Redesigning an antibody Fv against a Deferribacter archease

The target is an archease domain-containing protein from Deferribacter: MEKKFEIVDTTADVGLKVYGKDREEFIKNLLESFYYLCFDKKIENIEDIADKKGYLIEDFDVFVYELLKDLIFYLYAKRVIFRLVELVNSKAVFSLFKSNEDIEIEIKAITKHNFYVLEKDNLIEGNFIFDV

The starting binder is an antibody Fv, with each chain numbered sequentially: VH: EVKLVESGGDLVKPGGSLKLSCAASGFPIFTRDMSWVRQTPDKRLEWVATIKLGSGRIYYPDSVKGRFTISRDNAKNTLYLQMSSLKSEDTAMYYCARISTVRGGAIKYWGQGTTVTVSS VL: DIELTQSPSSLTVTAGEKVTMSCKSSQSLFDSSKGKDRLTWYQQKPGQPPKLLIYWASTRHSGVPDRFTGSGSGRDFTLTISSVQAEDLAVYYCQNYHNNRVTFGAGTKLELK

Predicted complex (target, then binder):
């Protein structure tokens, strides 16, 4: 049984707890959960803008934090969403798509409050709290 | 596939109590501002209560403050309205509503409603 | 507290006619942080819950026919139906959201001959 994510109730804002058996699955579940929170649905049939964004991964938790910052910026400033293309060694590459779907919540920032990404025993768990 | 389904409407006597439920599907209920809005027999719409996303700050109009309590059960994905000290003017169709702050406070999703009748 | 006054209370018109209805607020509905007015219009057909038509005073909700136009600013707002159709038989409500409080107008009932 593998839980992809859960949206968590926090005292101040809204959060996500995300799971994966490895980094690739974790990143895919992170994207799915973030966009589910924003759109109330899984985003499909979107316009490919033939653009990509790459990351060199040194510390995985630092990468995840920077990725979340970019997800928020690209969605709200540009209406652009990410899909993972590949994760090979220490490089993650995402394709970028334009979305015209209705956004259902305004997410202002990823916070550092209780932020973590824990990797152990073939389980990755991340905890993320957003300012809304 | 967002859906809101109310239940618990009934005939009650003045001074009585009643608890309404709204089962939400398609989204986690605590991620959105949720409200109760009623429609009286003369077709007027009246806001009754709001619970905010996250920490769940709560707002009421003066007409129901102290008599009505909005709450939610995040595990059951259900919104509630506990009504007490009911009066004849509380007779209405009660709608569960999801407030869209990105749309200036518009209500994008309404349930079908549940009827409360306060009569001796 | 904000009050919304809708006029007229009812209208009877022939299909194809242009219809205009008013919503007036006791205070400005302008939200300076968003640069828009917090005024919403709903359509409610008999036996149905209200349905979102217009938000931010003039933005049509997806799926709403372009014969529906919201306009106005500040305290004075108008819903216009450019060519009324049989399916537009409904009561139309305006609504405001201010300081976490929700206010509705009394509605304008549209009937067809």
């Amino acid at each position: 049984m593998e839980k992809k994510f859960e949206i968590v109730d926090t005292t101040a804002d809204v959060g996500l707890k995300v799971y994966g058996k490895d980094r690739e699955e974790f990143i895919k579940n992170l994207l799915e959960s973030f966009y589910y929170l924003c759109f109330d649905k899984k985003i499909e049939n979107i316009e490919d803008i033939a653009d990509k964004k790459g990351y060199l991964i040194e510390d995985f938790d630092v990468f995840v934090y920077e990725l979340l910052k970019d997800l928020i910026f690209y969605l709200y400033a540009k209406r652009v969403i990410f899909r993972l293309v590949e994760l090979v060694n220490s490089k993650a590459v995402f394709s970028l798509f334009k979305s015209n779907e209705d956004i259902e919540i305004e997410i202002k920032a990823i916070t550092k409050h209780n932020f973590y990404v824990l990797e152990k025993d073939n389980l990755i768990e991340g905890n993320f709290i957003f300012d809304v | 596939e967002v859906k809101l389904v109310e239940s618990g409407g009934d005939l009650v006597k003045p001074g009585g109590s009643l608890k309404l439920s709204c089962a939400a599907s398609g989204f986690p209920i605590f991620t959105r501002d949720m409200s109760w809005v009623r429609q009286t027999p003369d077709k007027r719409l009246e806001w009754v209560a709001t619970i905010k996303l996250g920490s769940g700050r709560i707002y009421y109009p003066d007409s129901v403050k102290g008599r009505f309590t909005i709450s939610r059960d995040n595990a059951k994905n259900t919104l509630y309205l506990q009504m007490s000290s009911l009066k004849s003017e509380d007779t209405a169709m009660y709608y569960c509503a999801r407030i869209s702050t990105v749309r200036g406070g518009a209500i994008k999703y309404w349930g079908q409603g549940t009827t409360v009748t306060v009569s001796s | 507290d904000i009050e919304l006054t809708q006029s007229p209370s009812s209208l009877t018109v022939t299909a194809g006619e242009k219809v205009t209805m008013s919503c007036k607020s006791s205070q400005s509905l302008f939200d300076s942080s968003k640069g828009k007015d917090r005024l919403t219009w709903y359509q409610q057909k008999p036996g149905q819950p209200p349905k979102l038509l217009i938000y931010w005073a003039s933005t049509r909700h997806s799926g709403v026919p372009d014969r529906f136009t919201g306009s106005g600013s500040g305290r004075d707002f108008t819903l216009t139906i450019s060519s009324v159709q049989a399916e537009d038989l409904a009561v139309y409500y305006c609504q405001n959201y201010h300081n976490n409080r929700v206010t509705f107008g009394a509605g304008t009932k549209l009937e067809l001959k």

Everything below, structures and binding outcomes alike, is computed from predicted models; nothing has been measured.

1. Give me a call on the swap VH R32Q: keep, cut, or indifferent? Result: Cut; predicted binding worsens by a wide margin, and the best design so far is still the starting one. R32 sits in CDR-H1. Its side chain hydrogen-bonds to the backbone of the target's L37, forms a salt bridge with the target's D40, and rests against E104 and I105. In the mutant, the model can't place Q32 with confidence. A likely reason is charge: glutamine is polar but neutral, so it can't replace the salt bridge to D40.

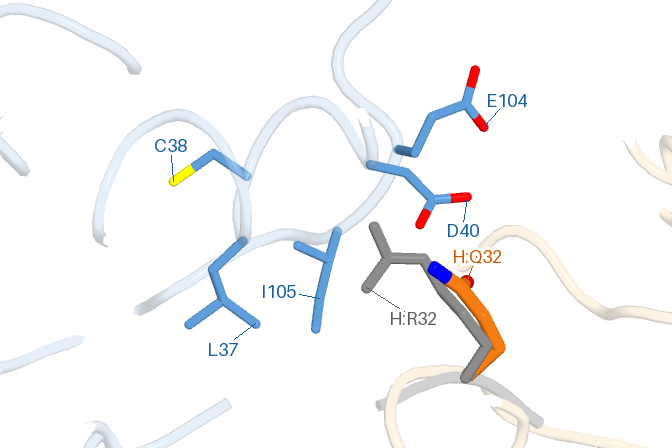
Close-up of VH R32Q, with the old side chain gray, the new one orange, and target residues L37, C38, D40, E104 and I105 blue. In every panel, a dashed line is a polar contact in that particular model; the description keeps to bonds found in a majority of the models.

2. Is it true that VL S33D would leave binding to the target unaffected? Result: Yes, predicted binding is essentially unchanged, and the swap is not carried forward. Position 33 is in CDR-L1, and neither the old serine nor the new aspartate makes a steady contact with the target. The swap adds a negative charge, but apparently too far from the target to matter much.

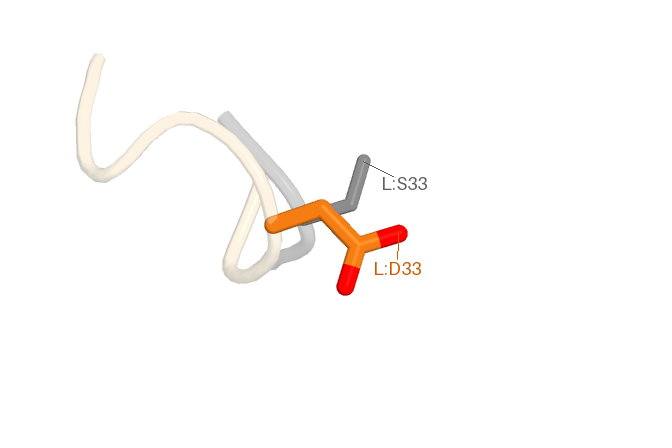
Close-up of VL S33D, where no target residue is close enough to be drawn.

3. Can you tell me whether the VH L53F mutant is better, worse, or the same as the best design so far? Result: Worse, by prediction, so L53 stays. This CDR-H2 leucine makes only slight contact with the target's I105 and V132. The model has no settled position for the phenylalanine that replaces it. Both side chains are hydrophobic, so size is the likelier problem: the bulkier aromatic ring may not fit here.

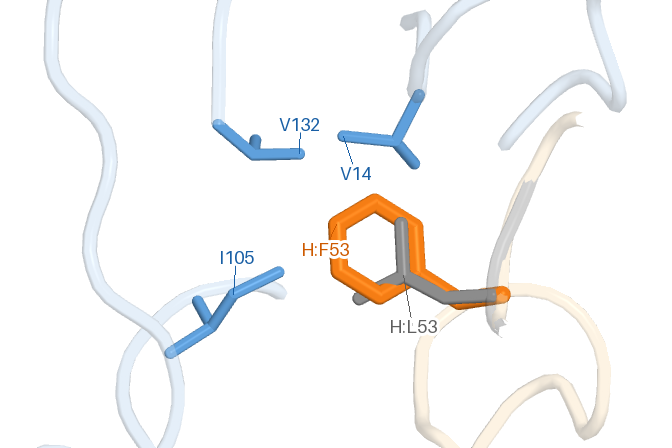
Close-up of VH L53F, laid onto the earlier design's pose, with target residues V14, I105 and V132.

4. Could VH G54A weaken the interaction with the target? Result: Unlikely; predicted binding stays about the same, and the best design so far keeps its glycine. G54, also in CDR-H2, only grazes the target's D9, T10 and D13. The new alanine packs against D13. That is a small gain in contact from a single methyl group, perhaps too small to shift the prediction.

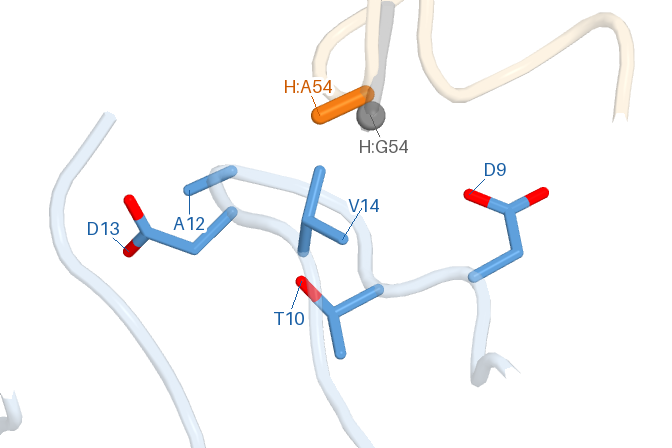
Close-up of VH G54A, with target residues D9, T10, A12, D13 and V14.

5. What's the call on VL G35Q: keep, cut, or indifferent? Result: Indifferent; predicted binding is flat, and G35 stays. As at its CDR-L1 neighbor S33, there is no steady contact with the target before or after the swap. Glutamine is much larger than glycine, yet the extra length doesn't bring it into the modelled interface.

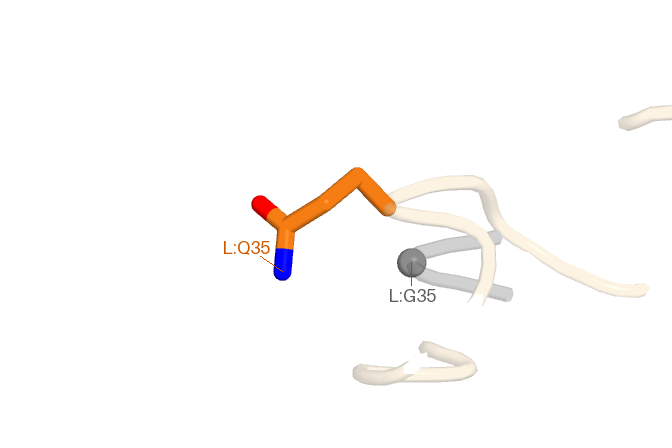
Close-up of VL G35Q, where no target residue is close enough to be drawn.

6. Is it true that pairing VH R103M with VL K34Y would leave binding unaffected? Result: No, predicted binding drops sharply, and neither swap is kept. In CDR-H3, R103 forms salt bridges with the target's D102 and E104. In CDR-L1, K34 forms one with E106. The mutant removes both positive charges, and neither new side chain is placed with confidence. Losing charge opposite an acidic patch probably hurts, but the two swaps came together, so the damage can't be assigned to either one.

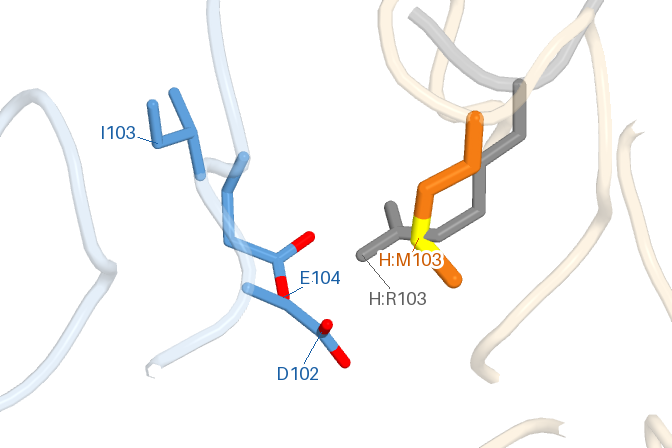
Close-up of VH R103M, with target residues D102, I103 and E104.

7. Is the mutant carrying VH G54A and VH R57E better, worse, or the same as the best design so far? Result: Better, by prediction, and it becomes the new best. Both swaps are in CDR-H2. A54 again packs against the target's D13, where G54 had only grazed the surface. Position 57 makes no steady contact as arginine or as glutamate. G54A alone was flat against this same parent, so the improvement appears only once R57E joins it. The contacts don't explain why.

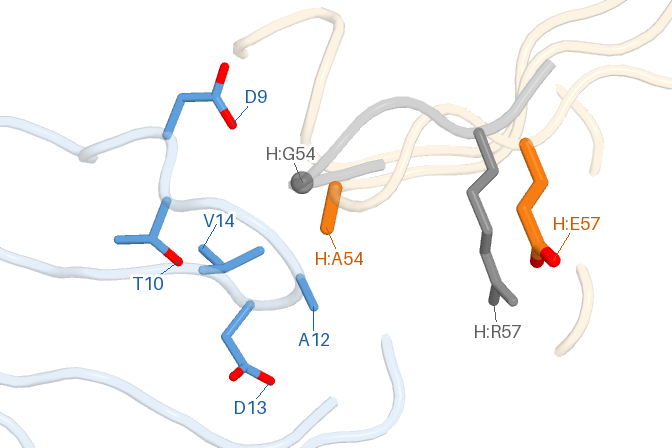
Close-up of VH G54A and R57E, with target residues D9, T10, A12, D13 and V14.

8. Could VH S100N weaken the interaction with the target? Result: Unlikely; it is predicted to strengthen it, and N100 is carried forward. S100, in CDR-H3, makes no steady contact. The N100 side chain hydrogen-bonds to the backbone of the target's I103 and to E104. There is a price nearby: V102 no longer packs on E104, and K108 loses its salt bridges with D102 and E104. Asparagine's longer polar side chain probably reaches partners that serine can't, and on balance the prediction favors the trade.

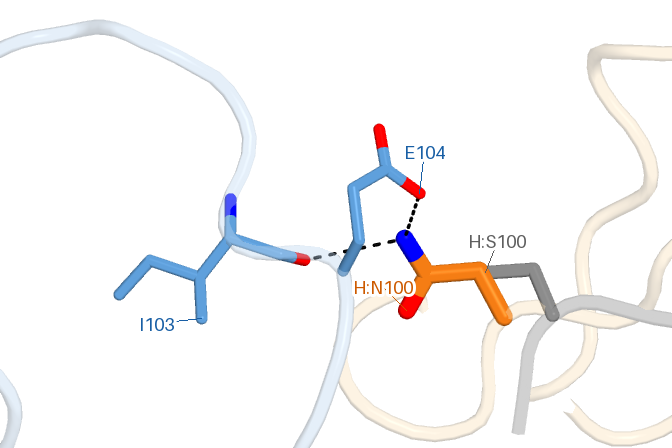
Close-up of VH S100N, with target residues I103 and E104.

9. Keep, cut, or indifferent: what's the call on VH R103L? Result: Keep; predicted binding improves by a wide margin, giving a new best. R103 packs on the target's D102 and forms salt bridges with D102 and E104. L103 keeps the packing but gives up the charge. Meanwhile K108, also in CDR-H3, regains its salt bridges with both acids and packs on D102. One inference is that R103 and K108 had been competing for the same acids, and a neutral residue at 103 leaves them to the lysine.

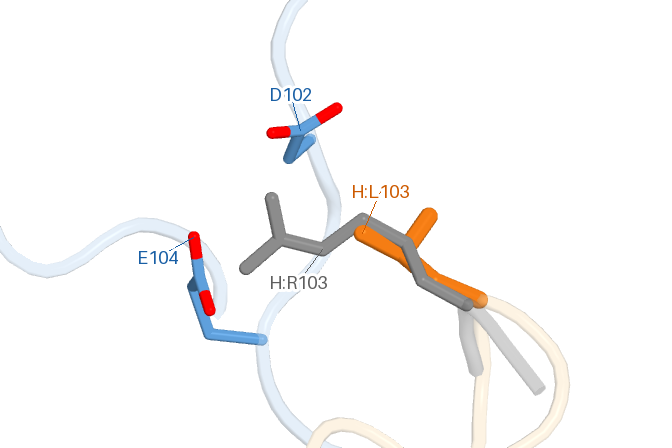
Close-up of VH R103L, with target residues D102 and E104.

10. Would VH R98N leave binding to the target unaffected? Result: No, predicted binding falls by a wide margin, and R98 stays. This CDR-H3 arginine forms salt bridges with the target's D40 and E104, while N98 makes no steady contact. Nearby, V2 stops packing on D40 and R32 loses its hydrogen bond to the backbone of L37; T31 gains packing on V14. Asparagine is shorter and uncharged, so it probably can't replace an arginine that serves two acids.

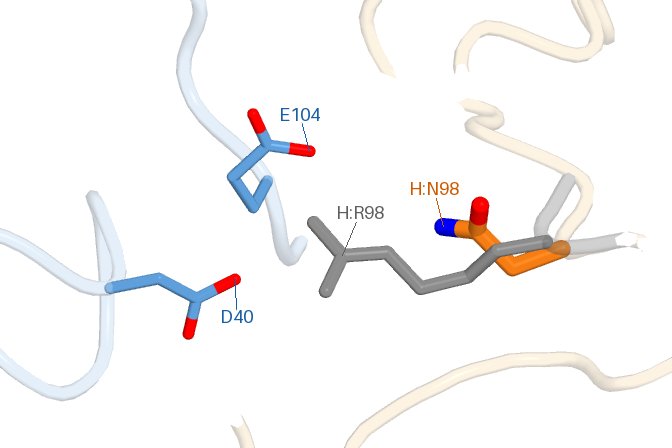
Close-up of VH R98N, with target residues D40 and E104.

11. Is the VH N100S mutant, which restores the original serine, better, worse, or the same as the best design so far? Result: Worse, by a wide margin in the prediction, so N100 remains. Both of its hydrogen bonds, to the backbone of the target's I103 and to E104, disappear, and S100 only brushes those residues. K108 also stops packing on D102. Serine's shorter side chain probably falls short of the partners asparagine can reach.

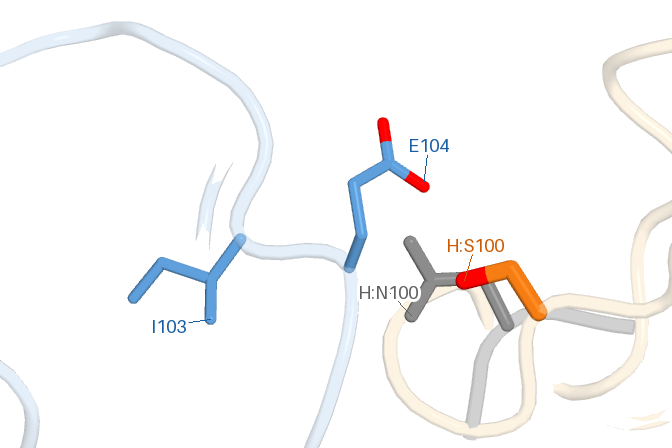
Close-up of VH N100S, with target residues I103 and E104.

12. Could combining VH F30L with VH N100S weaken the interaction? Result: Yes, predicted binding is far weaker, and neither swap is kept. F30, in CDR-H1, packs on the target's I7, V8 and D9; L30 keeps only D9. S100 again loses the asparagine's hydrogen bonds. P28 gains packing on Y36, but K108 loses its packing on D102, and VL H61 loses its hydrogen bond to D102. N100S alone is already predicted to be very costly, so how much F30L adds remains unclear.

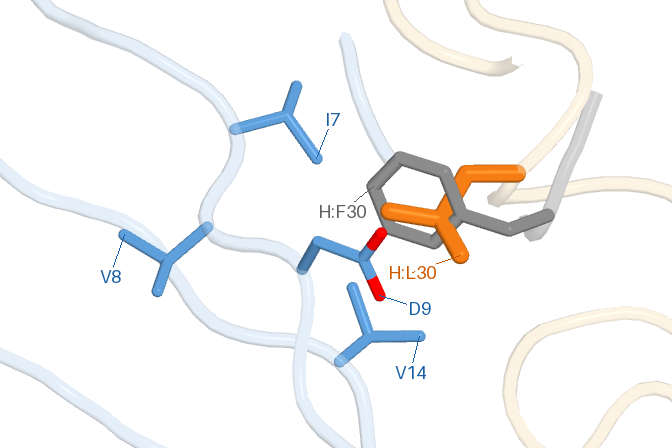
Close-up of VH F30L, with target residues I7, V8, D9 and V14.

13. What's your call on VH F27N together with VH R98N: keep, cut, or indifferent? Result: Cut; predicted binding is far worse, and both original residues stay. F27, in CDR-H1, makes only light contact with the target's Y36 and D40, while R98 holds its salt bridges with D40 and E104. Neither asparagine is placed with confidence. The R98N swap was just as damaging a category of loss by itself, probably through lost charge, so this pair says little about F27.

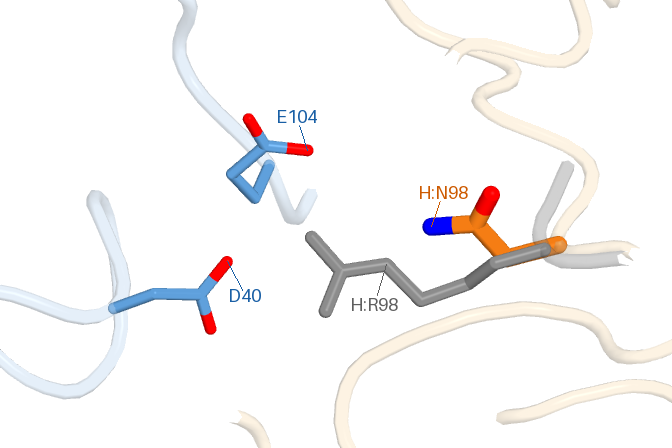
Close-up of VH R98N, laid onto the earlier design's pose, with target residues D40 and E104.

14. Is it true that VH R32L plus VH L103Y would leave binding unaffected? Result: No, a large drop is predicted, and the best design so far is unchanged. R32 still bonds to the backbone of the target's L37, bridges to D40 and packs on E104; L103 packs on D102. The model places neither replacement confidently. Leucine can't form R32's salt bridge, which probably contributes, but the share due to L103Y can't be separated.

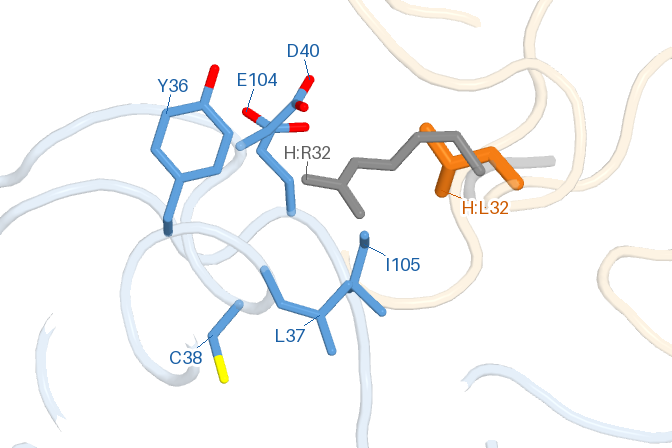
Close-up of VH R32L, with target residues Y36, L37, C38, D40, E104 and I105.

15. Is the VH R32E mutant better, worse, or the same as the best design so far? Result: Worse, again by a wide predicted margin, so R32 stays. The arginine's contacts with the target's L37, D40 and E104 are the ones at stake, and E32 has no confident position. Here the charge is reversed, and a glutamate would probably be repelled by the nearby acids.

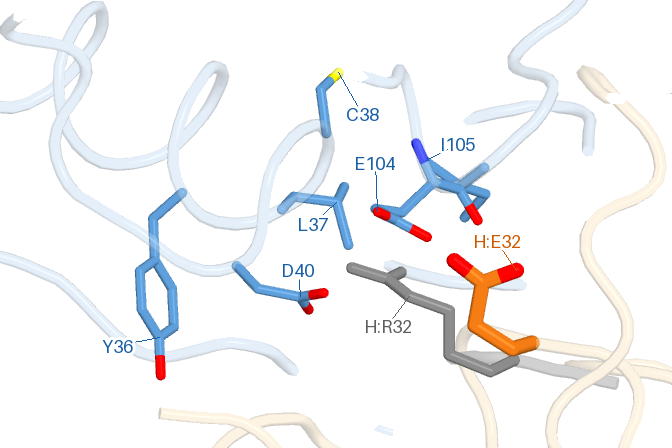
Close-up of VH R32E, laid onto the earlier design's pose, with target residues Y36, L37, C38, D40, E104 and I105.

16. Could VH N100R with VL H61K weaken the interaction with the target? Result: Yes, predicted binding is much weaker, and neither swap is carried forward. N100 hydrogen-bonds to the backbone of the target's I103 and to E104, while H61, in CDR-L2, hydrogen-bonds to D102. Neither new side chain is placed with confidence. Both swaps put more positive charge near acids, yet that doesn't rescue the prediction; arginine's bulk at position 100 may be part of the problem, though the pair can't be untangled.

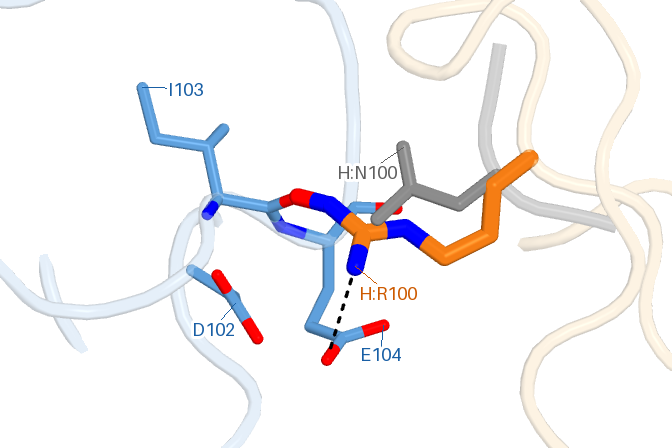
Close-up of VH N100R, with target residues D102, I103 and E104.

The overall best is the mutant from paragraph 9, with VH G54A, R57E, S100N and R103L, predicted to bind far better than the starting design: VH: EVKLVESGGDLVKPGGSLKLSCAASGFPIFTRDMSWVRQTPDKRLEWVATIKLASGEIYYPDSVKGRFTISRDNAKNTLYLQMSSLKSEDTAMYYCARINTVLGGAIKYWGQGTTVTVSS VL: DIELTQSPSSLTVTAGEKVTMSCKSSQSLFDSSKGKDRLTWYQQKPGQPPKLLIYWASTRHSGVPDRFTGSGSGRDFTLTISSVQAEDLAVYYCQNYHNNRVTFGAGTKLELK

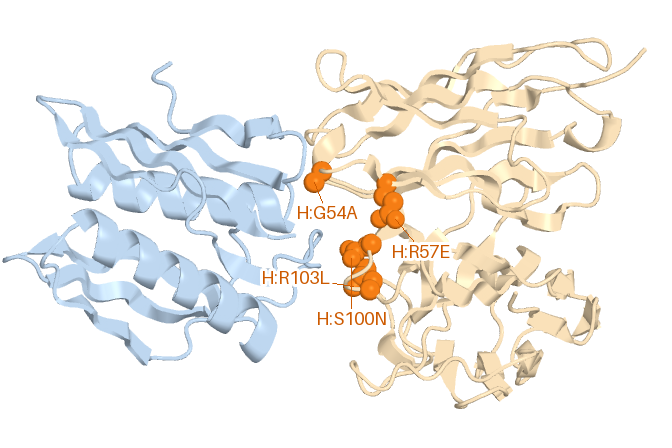
The whole final complex, with the target pale blue, the binder pale orange, and the side chains that differ from the start shown as orange spheres.

What does this target want from a binder? The predictions favor well-placed positive charge facing its acids. VH R32 and R98 both meet D40 and E104, and every replacement tried at either position, alone or in a pair, came with a large predicted loss. Keep arginine at both. K108 serves D102 and E104, and VL K34 serves E106; K108 was never changed, and K34 only alongside another swap, so keeping them is sensible but less tested.

More charge isn't always better. At VH 103, leucine is predicted to beat arginine once N100 is present, while methionine and tyrosine failed only in company and remain unresolved. At VH 100, the predictions favor asparagine, a mid-sized polar side chain that reaches I103 and E104. Serine loses those bonds, and arginine did badly when paired with VL H61K.

Along the hydrophobic edge, keep VH F30 against I7 and V8, though its own test was blurred by N100S, and avoid phenylalanine at VH 53. Alanine is tolerated at VH 54. R57E belongs with it in the best design, for reasons the contacts don't reveal. VL 33 and 35 look like poor places to seek gains, since the swaps tried there never reached the target.